# Mutational analysis of an antibody Fv designed against ArdR

The target is the antirestriction protein ArdR from Marinobacter.

Target sequence: MNDHTNCIRLAQAWRDDRPQLAGTGFVVVCNDQSCGWINMIRNPECWAPGCIAVGTNGDLWQAMGGNDYDGAARWERITHTTENDQ

Starting Fv, numbered sequentially along each chain: VH: QVQLQQSGPGLVKPSQTLSLTCGISGDSINDEYFEWNWLRQSPSRGLEWLGRTHVLEIPYNDYAVSMKSRITINPDTSRNQFSLQLNSVTPEDTAVYYCARTDLRPHKFGSWYFDVWGRGTLVTVSS VL: QSVLTQPPSASGTPGQRVTISCSGSSSNIGSNGANWYQQVPGKPPKLLIYYNNYRPSGVSDRFSGSKSGTSASLAISGLQSEDEADYYCEARDSSLKGAVFGGGTKLTVL

Predicted starting complex, target first:
Amino acid sequence: MNDHTNCIRLAQAWRDDRPQLAGTGFVVVCNDQSCGWINMIRNPECWAPGCIAVGTNGDLWQAMGGNDYDGAARWERITHTTENDQ
Amino acid sequence: QVQLQQSGPGLVKPSQTLSLTCGISGDSINDEYFEWNWLRQSPSRGLEWLGRTHVLEIPYNDYAVSMKSRITINPDTSRNQFSLQLNSVTPEDTAVYYCARTDLRPHKFGSWYFDVWGRGTLVTVSS
Amino acid sequence: QSVLTQPPSASGTPGQRVTISCSGSSSNIGSNGANWYQQVPGKPPKLLIYYNNYRPSGVSDRFSGSKSGTSASLAISGLQSEDEADYYCEARDSSLKGAVFGGGTKLTVL
Repeated sequence: MNDHTNCIRLAQAWRDDRPQLAGTGFVVVCNDQSCGWINMIRNPECWAPGCIAVGTNGDLWQAMGGNDYDGAARWERITHTTENDQ
Repeated sequence: QVQLQQSGPGLVKPSQTLSLTCGISGDSINDEYFEWNWLRQSPSRGLEWLGRTHVLEIPYNDYAVSMKSRITINPDTSRNQFSLQLNSVTPEDTAVYYCARTDLRPHKFGSWYFDVWGRGTLVTVSS
Repeated sequence: QSVLTQPPSASGTPGQRVTISCSGSSSNIGSNGANWYQQVPGKPPKLLIYYNNYRPSGVSDRFSGSKSGTSASLAISGLQSEDEADYYCEARDSSLKGAVFGGGTKLTVL
């Protein structure tokens, strides 16, 4: 099962506390915790590999490459589920 | 070369509002890589994080759960400074108050660490 | 009552290695690692170690950090008289949604 449900839930909870940001940007979720917000996909080096940026329309990106010390090398959009996950 | 200069009164009466200001030199308050924090330190409670502001297109704030009902942090981009207001103070709010910077670039797994500190301001809450 | 638990004091003689412990939980050190600060009396805290074991530029390699489970440790090797200070651990806490600190350890160099 493709389980991004928890990061979407955490991002929504984060936005519910901050109505001025509710319709914009990306909530960044790391290790099952809301860790921050960015106005657009950028600066992957500020985040550890594996962090998920959660947009307002189901748009999900993952911080990829790099390492825990230098941060991630890039953001990659999450675009797939496997057929068996349904 | 980054320096934080704190100012504000050192004596506040109970039930009044504590107000402090932190000026920033060497950085811009709206630099996307930095967050700006208030902390305090007292003998009875030790070091406590109070809250932070992050200034991008739209600033956002986080406050310690214990302080959320009484605290406001306001960034002022035109003066390159940010303020702390703590309402309804009691003698338990007596502490040295610090402003501090967090650098997001090495911000791994949501760590909150404070790499540059102001010198501190002792605020006494007394009748 | 500090969220993170440190011994209130530690001591050593010049040249020795001293460790200072910090006990937390899965909501702070376990998930997010730990940071360490040195505070000389009358001055603000100074960052020594971030994210378990990284040193900022300008911090001596005599200071090292580690994490095991929900606990963190600061080690000071080659102890010197100027190391006499208070030492604080700190971590992000996901339940409290912010940074939490230990009560501090007063290190005496004998």

All structures, and all judgments of whether a mutation helps or harms binding, are computed rather than measured.

## Trial 1

The variant with heavy Y33G, Y60D and G110E is predicted to be less able to bind the target, and is not retained. It cannot be placed reliably, so its contacts are unknown. In the starting design, heavy Tyr33 hydrogen-bonds to target Asn43 and Glu45, heavy Tyr60 rests against target Trp14, Leu21 and Trp37, and heavy Gly110 grazes target Cys35. Removing both rings and offering a carboxylate to a nonpolar patch plausibly contribute.

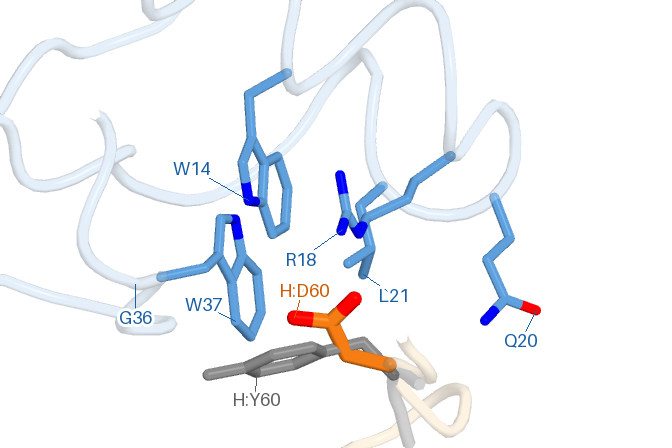
Heavy Y60D, with the variant superposed on the earlier pose, showing the old side chain in gray, the new one in orange and target residues, including Trp14, Leu21 and Trp37, in blue. These views use one predicted model apiece and draw its polar contacts as dashes; only those that persist from model to model count as bonds in the text.

## Trial 2

With heavy F109S, predicted binding moves upward, and the variant becomes the working design. Phenylalanine at this CDR-H3 position lies against target Asn31, Ala48 and Asp68, whereas serine hydrogen-bonds to the Ala48 backbone. Heavy Arg52 also gains a bond to the backbone of target Cys35. A small polar group appears to suit this accessible main chain better than a bulky ring.

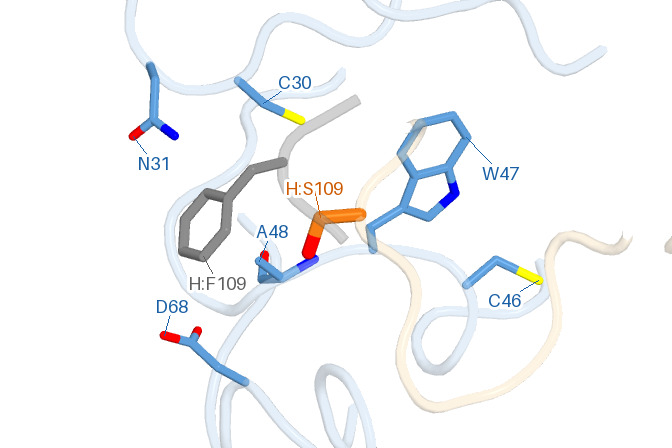
Heavy F109S with target Asn31, Ala48 and Asp68.

## Trial 3

Together, heavy E32D, L104F and K108L are expected to reduce binding, and none is kept. Heavy Asp32 preserves the salt bridge to target Arg42. Heavy residue 104 shifts from target Cys46 to Trp47, and heavy Leu108 meets target Asp68 where lysine only brushed Ala48. Heavy Arg52 loses its bond to target Cys35, which may matter, but no single mutation can be blamed.

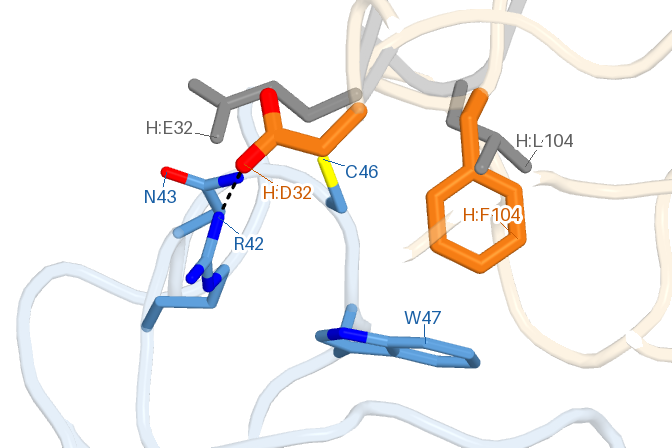
Heavy E32D and L104F with target Arg42, Asn43, Cys46 and Trp47.

## Trial 4

Heavy P106N with light S31T is predicted to strengthen binding, and both are carried forward. Both positions remain peripheral, heavy Asn106 near target Tyr69 and light Thr31 near target Asn31 and Gln33. However, heavy Lys108 now contacts target Asp68 and Tyr69 and bonds to the Tyr69 backbone. Removing proline may let CDR-H3 settle differently, although that mutation is not tested alone.

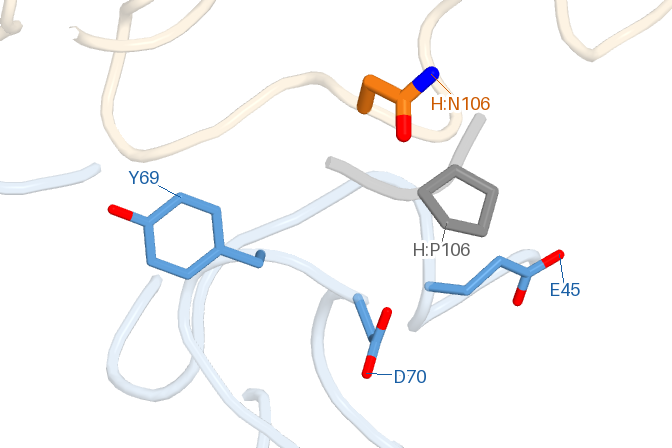
Heavy P106N with target Glu45, Tyr69 and Asp70.

## Trial 5

The variant with heavy L56Y and Y113L gains predicted affinity and becomes the working design. In CDR-H2, heavy Leu56 touches target Ile38 and Asn39, whereas tyrosine lies against target Arg42, possibly benefiting from the attraction between aromatic rings and cations. Neighbouring heavy residues gain contacts with target Asn39 and Gln20, although a salt bridge from heavy Lys68 to target Asp17 disappears. Heavy position 113 makes no consistent target contact in either form.

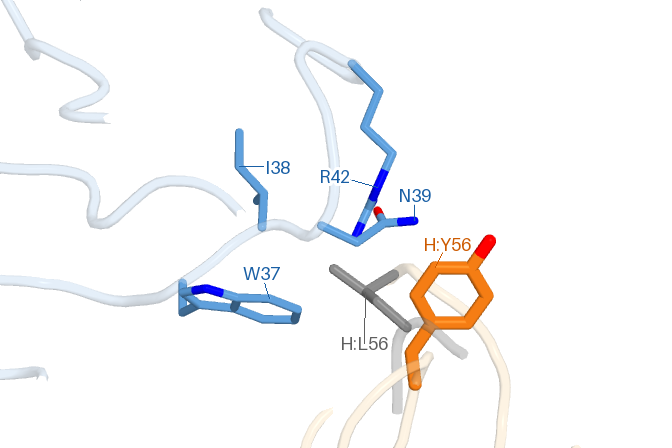
Heavy L56Y with target Trp37, Ile38, Asn39 and Arg42.

## Trial 6

Heavy K108R with light T31S is modelled as leaving the Fv less able to bind, and is discarded. Heavy Lys108 bonds to the backbone of target Glu45 and lies along Ala48, Asp70 and Gly71. Arginine adds backbone bonds to target Asp68 and Tyr69 but loses the packing against Ala48 and Asp70. Light residue 31 stays marginal. Extra hydrogen bonds evidently do not guarantee a better prediction.

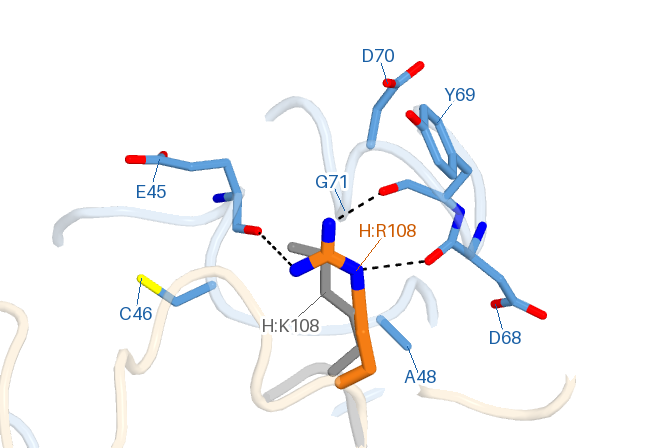
Heavy K108R with target Glu45, Ala48 and Asp68 through Gly71.

## Trial 7

With light R92I, predicted binding falls sharply, so arginine stays. In CDR-L3, light Arg92 lies against target Gln33 and Cys35 and hydrogen-bonds to the Ser34 backbone. Isoleucine only skims Gln33, presumably because it lacks both the reach and the donor groups. Heavy Tyr60 also loses contact with target Arg18 and Gln20, suggesting a wider shift.

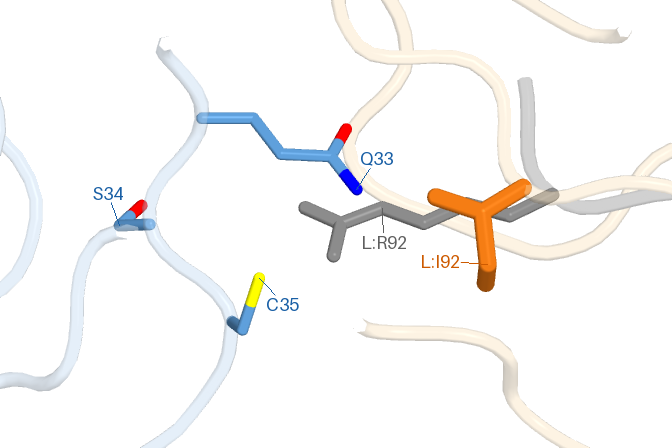
Light R92I with target Gln33, Ser34 and Cys35.

## Trial 8

Heavy I58M and light N32Q together greatly reduce computed binding, and are not kept. Methionine retains the isoleucine's contacts with target Leu21 and Trp37 but loses Gln20. Light Gln32 fails to reproduce the asparagine's hydrogen bond to target Gln33. Both mutations are chemically conservative, so length or shape probably matters at one or both sites.

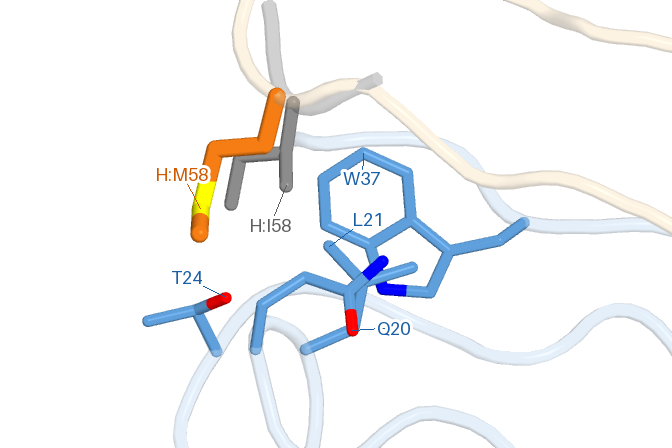
Heavy I58M with target Gln20, Leu21, Thr24 and Trp37.

## Trial 9

Heavy Y33L and Y60G with light S94M are predicted to weaken binding severely, leaving the working design unchanged. No dependable complex emerges. The mutations remove the side chains through which heavy Tyr33 bonds to target Asn43 and Glu45 and light Ser94 bonds to target Gln33. They also delete the heavy Tyr60 ring covering target Trp14, Leu21 and Trp37. Any of these losses could contribute.

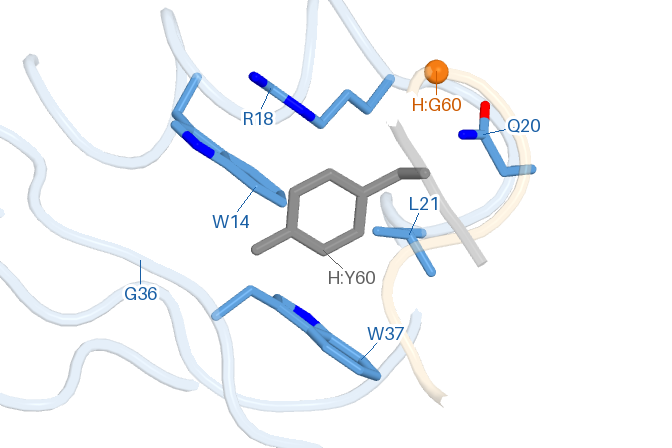
Heavy Y60G with target Trp14, Arg18, Leu21 and Trp37.

## Trial 10

The variant with heavy Y60F, heavy K108R and light Y54R loses much predicted affinity and is set aside. Lacking the hydroxyl, heavy Phe60 no longer bonds to the target Trp37 backbone, and its footprint shrinks to Leu21 and Trp37. Heavy Arg108 bonds to the backbone of target Asp68 and Tyr69 instead of Glu45. Light Arg54 keeps the tyrosine's contact with target Tyr69 but loses Asp68, despite their opposite charges.

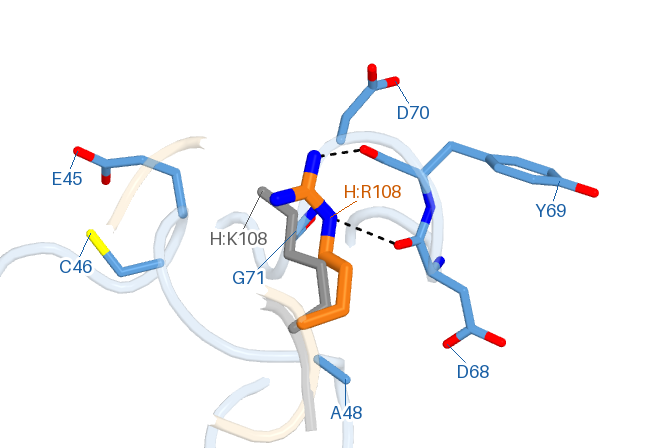
Heavy K108R with target Glu45, Cys46 and Asp68 through Gly71.

## Trial 11

Heavy E32L with light R92Y is expected to leave the Fv far less able to bind, and is rejected. The variant's position on the target is uncertain. Leucine cannot replace the glutamate's salt bridge to target Arg42 or its hydrogen bond to Asn43, and a rigid tyrosine may be unable to follow arginine to the target Ser34 backbone.

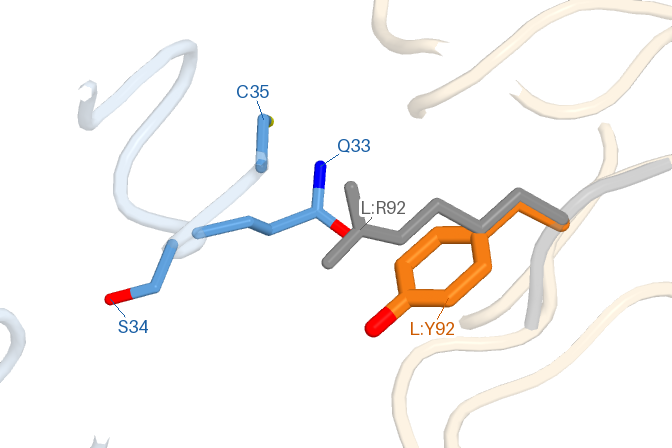
Light R92Y, with the variant superposed on the earlier pose, beside target Gln33, Ser34 and Cys35.

## Trial 12

With light R92T, predicted binding drops steeply, and the mutation is not adopted. Threonine sustains none of the arginine's contacts with target Gln33, Ser34 and Cys35. As with isoleucine, heavy Tyr60 loses target Arg18 and Gln20. Polarity alone seems insufficient here, and the hydrogen-bond donor probably needs a long side chain to carry it.

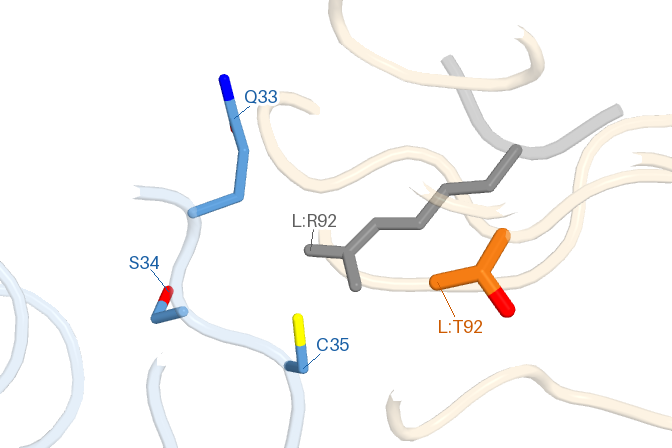
Light R92T with target Gln33, Ser34 and Cys35.

## Trial 13

The computed effect of heavy I58Y and K108V is a large reduction in binding, and neither is retained. No reliable arrangement is available to explain it. Tyrosine may crowd the site that isoleucine occupies against target Gln20, Leu21 and Trp37. Valine lacks both the lysine's amine, suited to the target Glu45 backbone, and its reach toward Asp70 and Gly71.

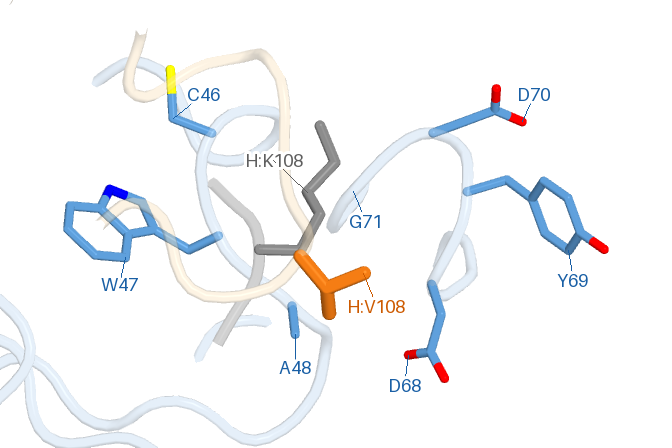
Heavy K108V with target Ala48 and Asp68 through Gly71.

## Trial 14

Heavy L104I, R105K and S109N are predicted to strengthen binding, and all enter the working design. Where serine had come to make only glancing contacts, heavy Asn109 rests against target Cys30, bonds to the Ala48 backbone and pairs its own backbone with that of Cys46. Heavy Lys105 moves against target Cys46 as heavy Ile104 withdraws. This closer CDR-H3 fit may outweigh the loss of hydrogen bonds from heavy Tyr33 to target Asn43 and Glu45, although the mutations cannot be credited separately.

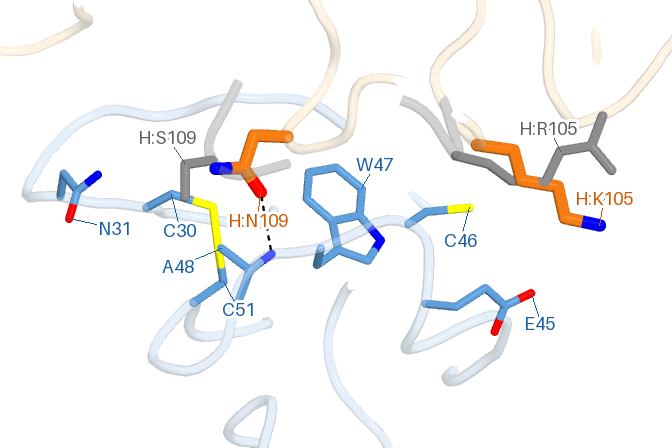
Heavy S109N and R105K with target Cys30, Glu45, Cys46 and Ala48.

## Trial 15

The variant with heavy Y33R, Y56W and G110F suffers a large loss of predicted affinity and is discarded. Heavy Arg33 gives up the tyrosine's contacts with target Asn43 and Cys46. Heavy Trp56 keeps target Arg42 and adds Asn39, while heavy Phe110 meets target Ala48 where glycine grazed Cys35 and Trp47. Heavy Glu32 and Lys108 lose bonds to target Asn43 and Glu45, respectively, suggesting that the new side chains displace their neighbours.

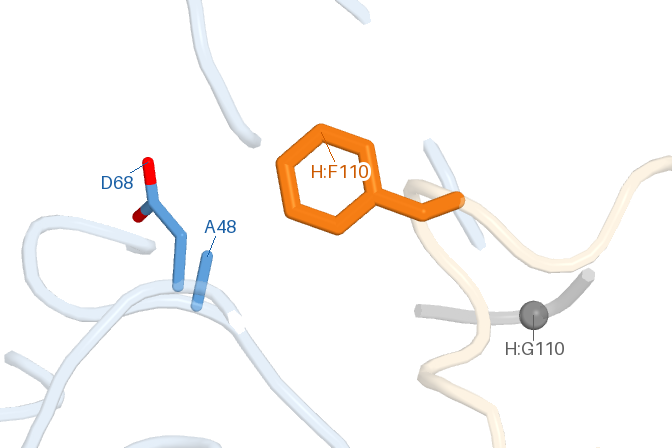
Heavy G110F, with the previous binder superposed on the new pose, beside target Ala48 and Asp68.

## Trial 16

The heavy Y56L and K105R reversions are predicted to leave the Fv far less able to bind, and are not kept. Leucine only brushes target Arg42, against which tyrosine rested, and arginine loosens the lysine's contact with target Cys46. Heavy Lys108 also trades its backbone bonds to target Glu45 and Asp70 for Tyr69. The result supports heavy Tyr56 and Lys105 jointly.

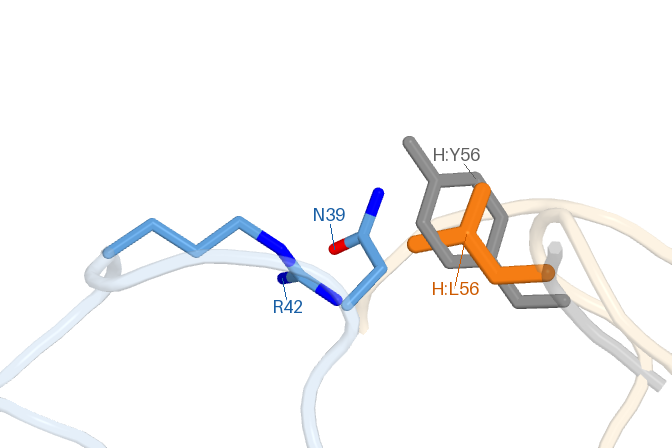
Heavy Y56L with target Asn39 and Arg42.

## Trial 17

With heavy Y33W and E57S, predicted binding declines sharply, and the working design stands. Tryptophan keeps the contacts with target Asn43 and Cys46, and serine keeps target Asn39 while adding Trp37, so the local contacts do not explain the result. The cost may be indirect, as heavy Glu32 and Lys108 lose bonds to target Asn43 and Asp70, respectively, and heavy Tyr56 leaves target Arg42.

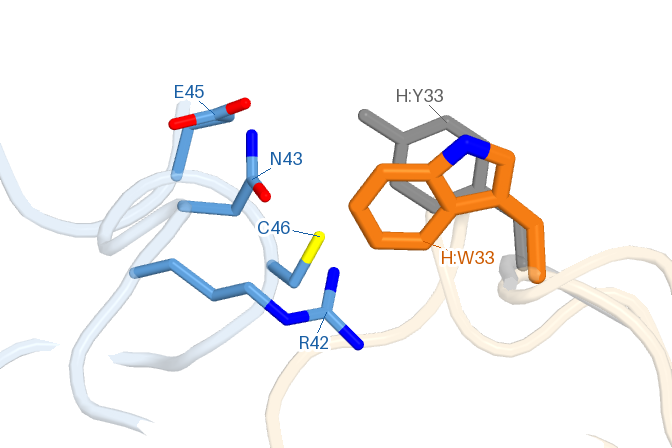
Heavy Y33W with target Arg42, Asn43, Glu45 and Cys46.

## Final design and target preferences

The best design is that of trial 14, which has a confidently modelled interface and is predicted to bind far better than the start. It carries heavy L56Y, L104I, R105K, P106N, F109N and Y113L, with light S31T.

Final sequence: VH: QVQLQQSGPGLVKPSQTLSLTCGISGDSINDEYFEWNWLRQSPSRGLEWLGRTHVYEIPYNDYAVSMKSRITINPDTSRNQFSLQLNSVTPEDTAVYYCARTDIKNHKNGSWLFDVWGRGTLVTVSS VL: QSVLTQPPSASGTPGQRVTISCSGSSSNIGTNGANWYQQVPGKPPKLLIYYNNYRPSGVSDRFSGSKSGTSASLAISGLQSEDEADYYCEARDSSLKGAVFGGGTKLTVL

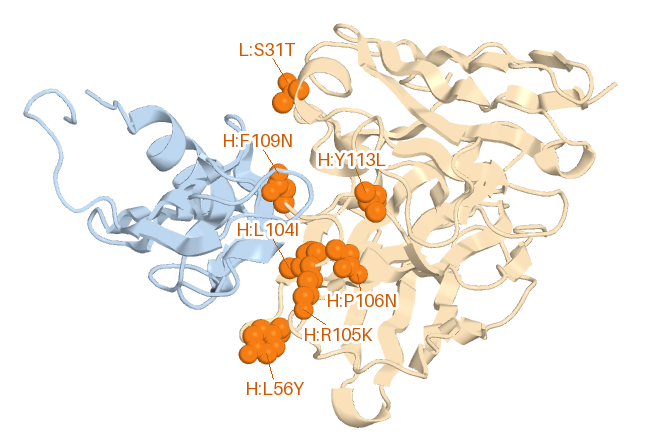
The final complex, with the target in pale blue, the binder in pale orange and side chains that differ from the start as orange spheres.

The clearest preferences come from single mutations, and both involve the target's backbone. The predictions favor a long hydrogen-bond donor, arginine, at light position 92 to reach target Ser34. At heavy position 109 they favor a compact polar residue over phenylalanine beside target Ala48.

The remaining preferences are inferred from combined mutations and modelled contacts. The nonpolar patch of target Trp14, Leu21 and Trp37 is best covered by aromatic heavy Tyr60 and branched heavy Ile58. Target Arg42 is matched by acidic heavy Glu32 and the ring of heavy Tyr56, and target Arg18 by heavy Asp62. Heavy Tyr33 and Lys105 rest against target Cys46, while heavy Lys108 bridges the backbone of target Glu45 and Asp70. Light Asn32 offers a short amide to target Gln33, light Tyr54 a ring to target Tyr69, and light Lys97 a positive charge to target Asp17.

The predictions disfavor short side chains at light position 92, and every tested combination that replaces heavy Glu32, Tyr33, Ile58, Tyr60 or Lys108, even conservatively. They favor keeping these residues and refining the neighbouring CDR-H2 and CDR-H3 positions.